Designing a minibinder for a HicB-like antitoxin

How does a small protein cover a surface that is both greasy and acidic? The site on this target, a bacterial HicB-like antitoxin domain-containing protein, sets hydrophobic side chains among carboxylates, next to a loop with exposed backbone. A binder has to bury the nonpolar parts while leaving the polar groups either a partner or access to water.

Target sequence: MKYTVVIQWSEEDRCFVVFLPEFEDVMQPVTHGDSYEEAIYNAREVLELLIDSCQAEGKPLPTTKKLERLFQPA

Starting minibinder, 76 residues: SSVKEKAVKEFIEFIKRFAGYKNVEPKDFDVEEVERVSKKGKYYKITMRRKGTNEIFTVFYQDGKVVGIQSRLANQ

Predicted starting complex, target first:
Amino acid sequence: MKYTVVIQWSEEDRCFVVFLPEFEDVMQPVTHGDSYEEAIYNAREVLELLIDSCQAEGKPLPTTKKLERLFQPA
Amino acid sequence: SSVKEKAVKEFIEFIKRFAGYKNVEPKDFDVEEVERVSKKGKYYKITMRRKGTNEIFTVFYQDGKVVGIQSRLANQ
Repeated sequence: MKYTVVIQWSEEDRCFVVFLPEFEDVMQPVTHGDSYEEAIYNAREVLELLIDSCQAEGKPLPTTKKLERLFQPA
Repeated sequence: SSVKEKAVKEFIEFIKRFAGYKNVEPKDFDVEEVERVSKKGKYYKITMRRKGTNEIFTVFYQDGKVVGIQSRLANQ
């Protein structure tokens, strides 16, 4: 797996929320979980589906970004 | 209820909880397309438009839950 997954506890939502920052056309957070393990499992499930959708549509996959680039304006 | 109706309900709950939509209901959206995709596990791609706006949503729905939402503005 080559994409960045960010898992953050949300006090507002009372769960872990998951972000896929390289997927800029997808609403964030993309999924959530009640534990780190659940959030990771759900993140992988979403990622596989999004990649499948890009490939089915002939759409290019997002370019991977190093950590220092994830927090800069596009 | 149908897959379409269940998916709209789950989509509404997701955006109300996580995306700041406070006063949306299923009647506020028109479902414009439902596509069943059979590759790498079965899922639905459901295209919706928010009535009275240019907002278009593509909702990925699998196993009773929303597993991704893409949004864009339609060309006028």

The starting design meets the target with its first helix and a sheet. From the helix, binder F18 lies against target D13, C15, V17, P29 and H32. From the sheet, binder Y43, F60 and V67 face the target helix carrying L49 and S53, while binder I69 pairs its backbone with that of target M27.

All structures and binding effects described here are computed predictions, not measurements. Each variant is made from the best design so far, called the parent, and compared with it. Mutations are always in the binder.

1. A19→Y, in the first helix, is predicted to improve binding. Alanine only grazes target M27, whereas tyrosine lies along M27, Q28 and P29 and hydrogen bonds to the backbone of M27 and P29. Binder I15 loses its contact with M27, but covering the loop while satisfying its backbone probably outweighs that. This variant becomes the parent.

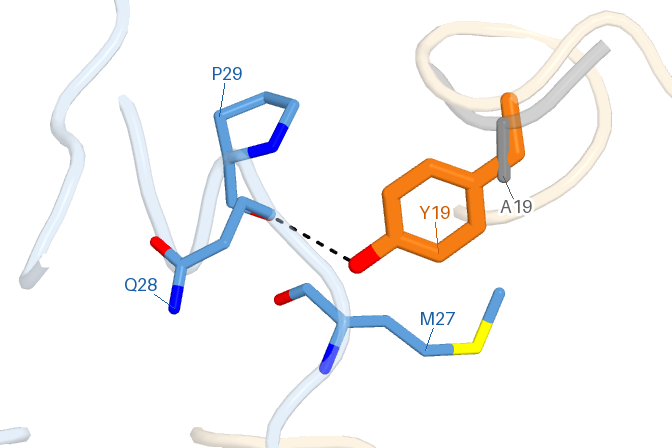
A19→Y beside target M27, Q28 and P29, with the old side chain in gray, the new one in orange and target residues in blue. Here and below, any dashes link polar atoms that lie close in one sampled model; a bond that most other predictions lack is treated as absent in the text.

2. Q70→I, in the fourth strand, leaves predicted binding about the same. Glutamine touches target D25 and V26 and hydrogen bonds to D25. Isoleucine keeps both neighbors without the bond, which suggests that the bond adds little or that nonpolar contact compensates. The parent keeps Q70.

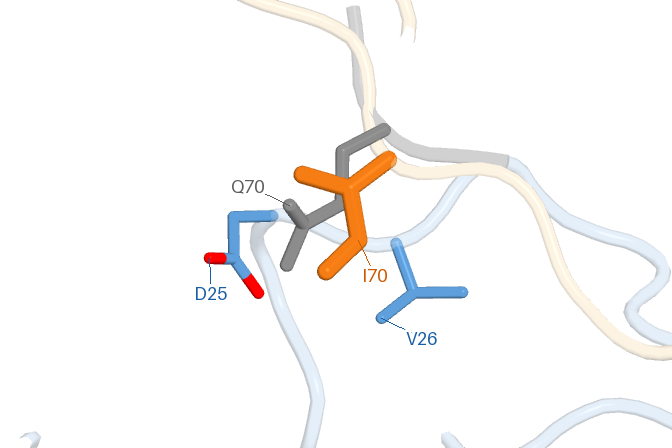
Q70→I with target D25 and V26.

3. K40→Q/I69→V gives a predicted loss. The loop lysine rests against target D52, while glutamine finds no lasting partner. In the fourth strand, valine preserves both the backbone bond and the contact with target M27. Removing a positive charge near an acidic surface could hurt, as could trimming a hydrophobic side chain, and this pair cannot separate the effects.

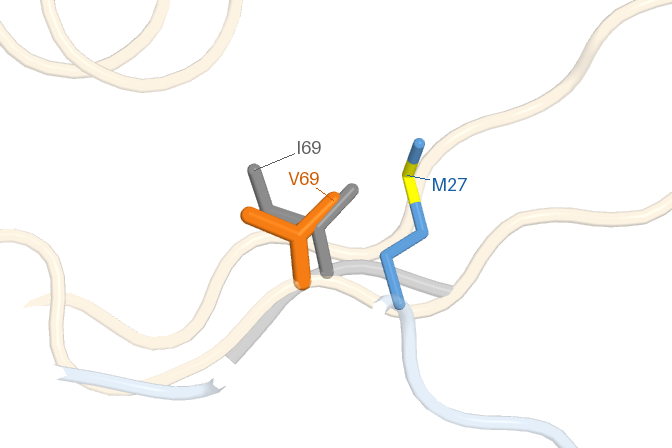
I69→V with target M27.

4. Q62→R, in the third strand, is predicted to be harmless, with no real gain. Glutamine hardly reaches target L49, and arginine forms a salt bridge with target E45. However, binder D63 also ends up near E45, and repulsion between those acids may offset the bridge. The parent is unchanged.

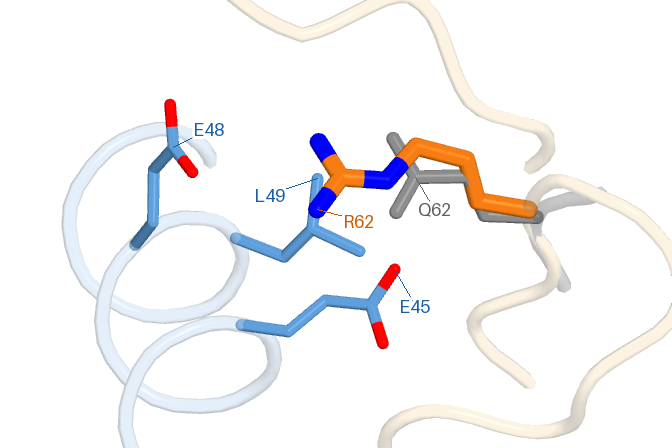
Q62→R with target E45, E48 and L49.

5. F18→P is predicted to impair binding severely. Phenylalanine in the first helix spans target D13, C15, V17, P29 and H32. With proline, the binder cannot be placed reliably, so there are no new contacts to interpret. Proline lacks both the aromatic surface and the backbone NH used in helical hydrogen bonding, so it may damage contact and helix together.

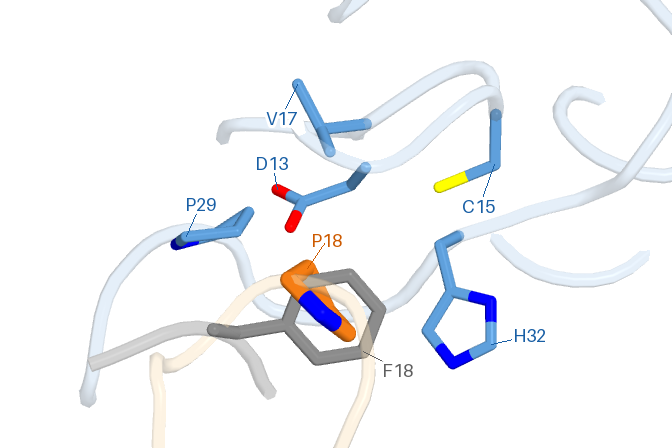
F18→P with target D13, C15, V17, P29 and H32.

6. For Y43→L, in the second strand, the result is a predicted loss. Tyrosine sits against target L49, which leucine only brushes. Hydrophobic character alone appears insufficient here, and the ring probably supplies the necessary reach. Y43 stays.

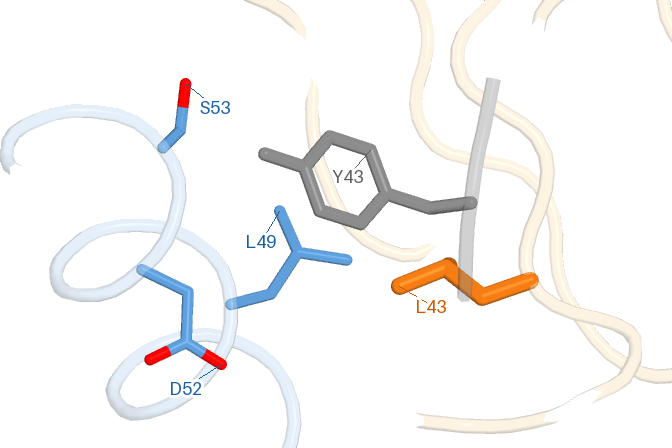
Y43→L with target L49, D52 and S53.

7. V67→A, in the fourth strand, brings a large predicted gain. Valine presses on target L49, while alanine just skims V46 and L49. Elsewhere, binder Y43 gains contact with target D52, and binder K65 hydrogen bonds to target N42. Removing valine's branch next to the backbone may let the sheet settle better against the target helix. This is the new parent.

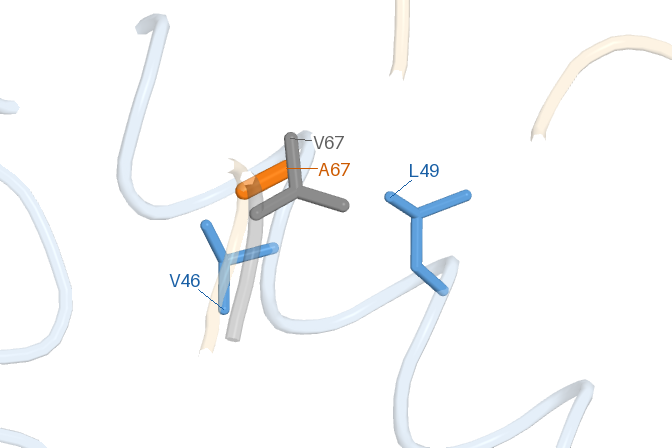
V67→A with target V46 and L49.

8. F14→W, in the first helix, is predicted to be harmful. Phenylalanine touches target T31, and tryptophan extends that contact to H32. Other contacts appear too, but the hydrogen bond from binder K65 to target N42 disappears. The larger ring may shift the binder unfavorably, though the contacts give no firm explanation. F14 is retained.

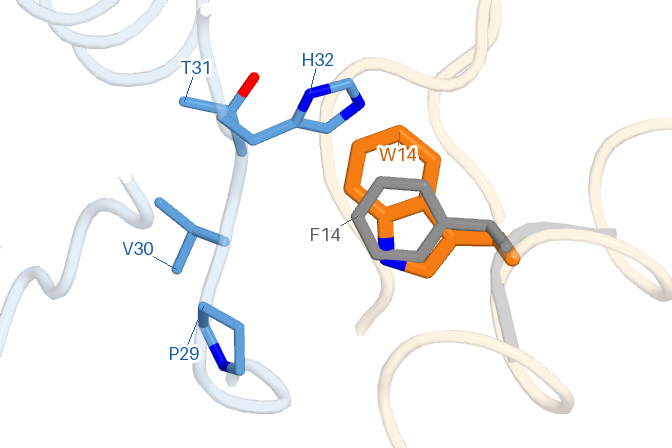
F14→W with target P29, V30, T31 and H32.

9. F60→E, in the third strand, produces a large predicted loss. In the parent, phenylalanine covers target L49, L50 and S53. Glutamate hydrogen bonds to S53 but abandons the leucines and puts a negative charge near target E57. Lost hydrophobic burial and added repulsion probably both count against it.

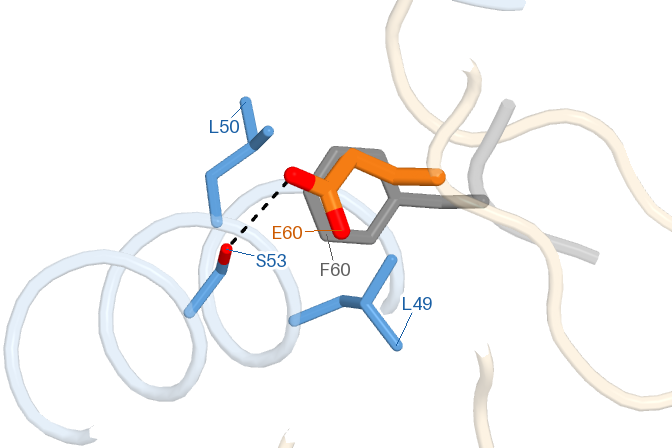
F60→E with target L49, L50 and S53.

10. V34→K/Q62→R is predicted to be helpful, and both mutations join the parent. Position 34, in the first strand, has no persistent target contact before or after. Arginine keeps glutamine's contact with target L49 and adds salt bridges to E45 and E48, while binder R36 gains one to target E57. The added positive charge plausibly suits this acidic helix. Still, Q62→R alone is neutral on an earlier parent, so neither mutation can take sole credit.

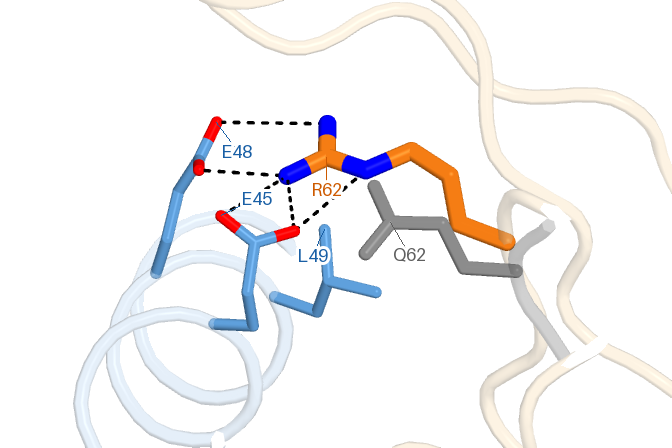
Q62→R with target E45, E48 and L49.

11. Y19→W is predicted to impair binding greatly. Tryptophan still touches target M27 and bonds to the backbone of P29, but gives up tyrosine's contact with Q28 and its bond to the M27 backbone. Binder F57 also loses touch with M27. The loop seems to suit tyrosine's shape and hydroxyl, so the parent keeps it.

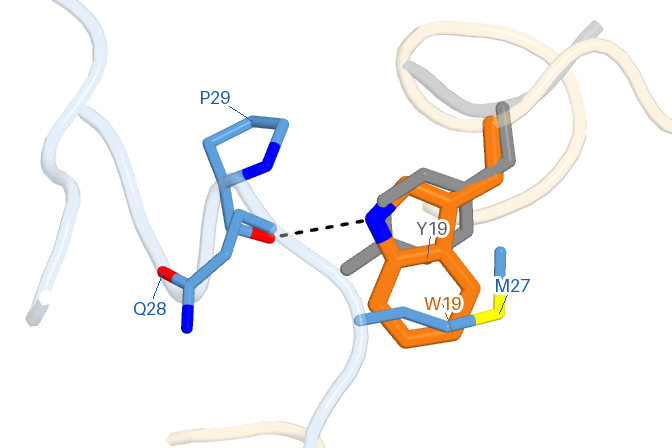
Y19→W with target M27, Q28 and P29.

12. With A67→I comes a large predicted loss. Alanine now rests against target V46, and isoleucine reaches E45 and L49 as well. Meanwhile, binder F14, S38 and F60 lose interactions with target T31, E48 and L49, respectively. Like valine, isoleucine branches at its beta carbon, and that shape may push neighboring parts of the interface out of place.

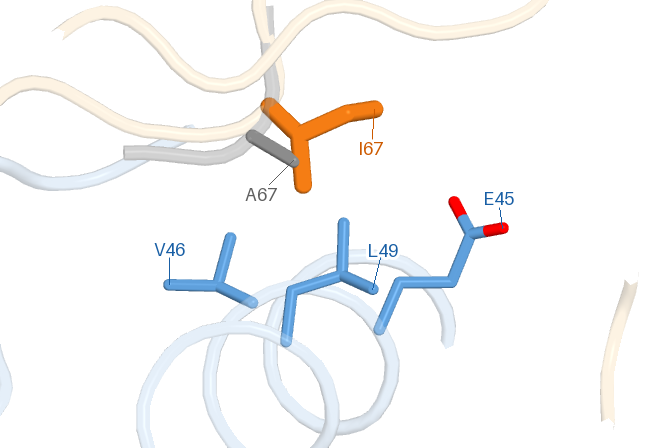
A67→I with target E45, V46 and L49.

13. Y19→M/F57→A is predicted to be very harmful. Methionine stays against target M27 and Q28 but makes none of tyrosine's hydrogen bonds to the loop backbone. In the third strand, alanine loses phenylalanine's contact with M27. Both mutations take something from the same target loop, and their shares of the loss are unknown.

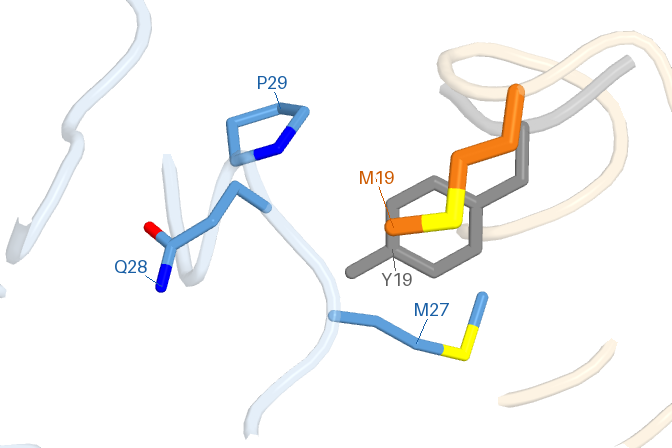
Y19→M with target M27, Q28 and P29.

14. R36→L/V37→L, in the first strand, is predicted to impair binding. Leucine at 36 gives up the salt bridge to target E57, while position 37 only grazes target D52 either way. Binder S38 and R62 also lose polar links to target E48, as does binder K45 to target S53. A weakened polar network is a plausible cause, although neither mutation is tested alone.

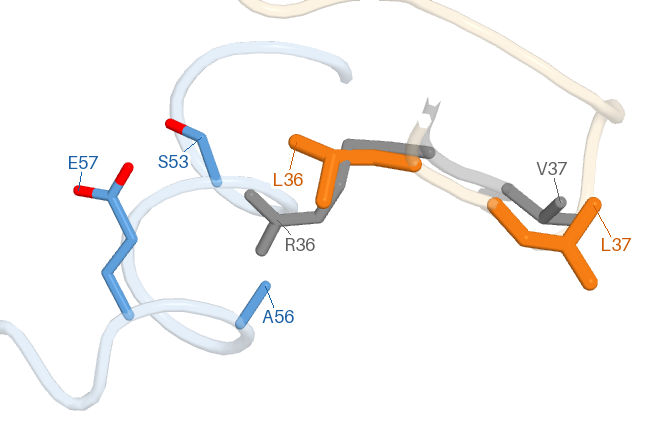
R36→L/V37→L with target S53, A56 and E57.

15. A67→V/Q70→Y, both in the fourth strand, leads to a large predicted loss. Valine adds target E45 and L49 to alanine's V46 contact and makes a backbone bond to T31. Tyrosine keeps target V26 but trades the D25 hydrogen bond for contact with L50. The strand pairing also shifts: binder I69 bonds to target V30, and binder S71 takes over at M27. Earlier variants cast suspicion on valine, but tyrosine may contribute.

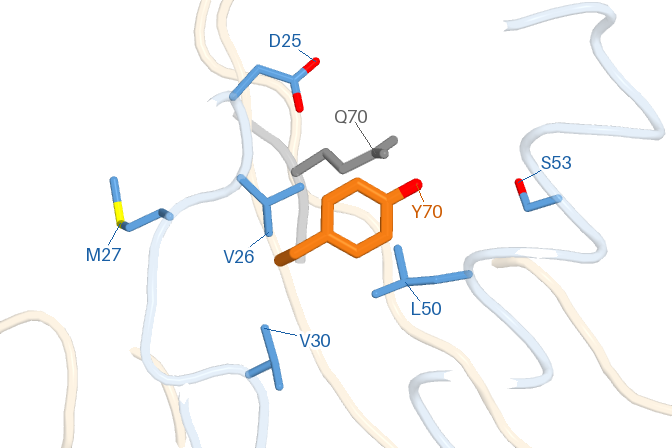
Q70→Y with target D25, V26, M27, V30, L50 and S53.

16. F60→Y/G68→Y makes little difference to predicted binding. The ring at 60 leaves target L49 and L50 and hydrogen bonds to E57 and K59. In the fourth strand, where glycine makes scant contact, the new Y68 covers target V26, L49 and L50 and bonds to S53. One ring may be taking over the other's job. Neither mutation is carried forward.

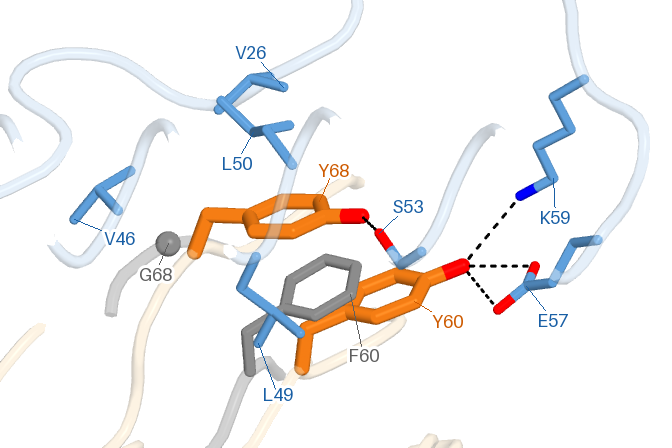
F60→Y/G68→Y with target V26, V46, L49, L50, S53, E57 and K59.

17. A67→Y is predicted to be harmless but no improvement, so alanine stays. Tyrosine extends beyond target V46 to N42, E45 and L49, while elsewhere binder R36 gains a bond to target S53 and binder K40 loses its salt bridge to target E48. Since so large a residue is tolerated, the trouble with valine and isoleucine is more likely beta branching than size.

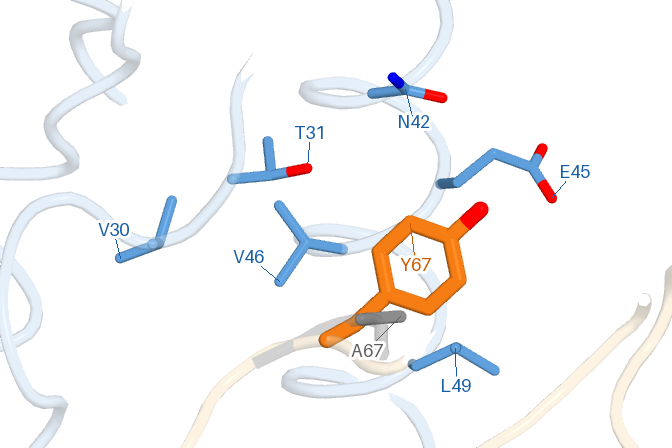
A67→Y with target V30, T31, N42, E45, V46 and L49.

The best design overall is variant 10, which carries A19→Y/V34→K/Q62→R/V67→A and shows a large predicted gain over the start.

Final sequence: SSVKEKAVKEFIEFIKRFYGYKNVEPKDFDVEEKERVSKKGKYYKITMRRKGTNEIFTVFYRDGKVAGIQSRLANQ

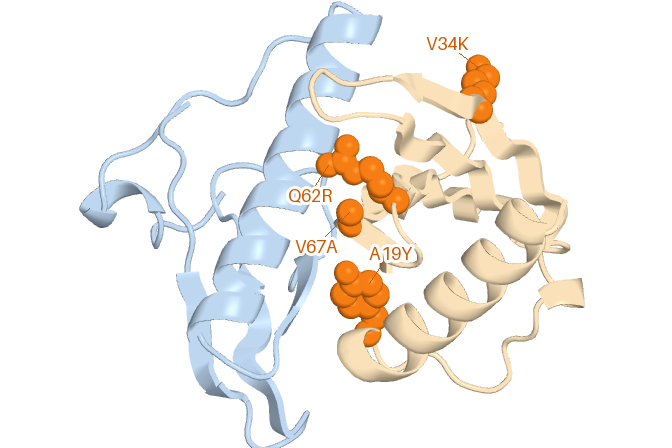
The final complex, with the target in pale blue, the binder in pale orange and side chains that differ from the start as orange spheres.

The predictions favor aromatic side chains at the heart of this interface. On the binder's helix, F18 covers the patch around target V17 and P29, and Y19 combines a ring with hydrogen bonds to the backbone of the target's M27 loop. On the sheet, Y43 and F60 cover the area around target L49, while binder F57 and I69 meet target M27, the latter also through backbone pairing.

Around that core, the predictions favor positive charge, with binder K40 and R62 facing the acidic patch of target E45 and E48, and binder R36 and K45 facing target E57. An added salt bridge does not guarantee a predicted gain, however. Binder position 67 favors alanine and tolerates tyrosine, and position 70 accepts glutamine or isoleucine.

The binder changes to avoid, on these predictions, are valine or isoleucine at 67, proline at 18, tryptophan at 14 or 19, leucine at 43 and glutamate at 60. Extra contact at a single position is a poor guide unless the rest of the interface stays in place.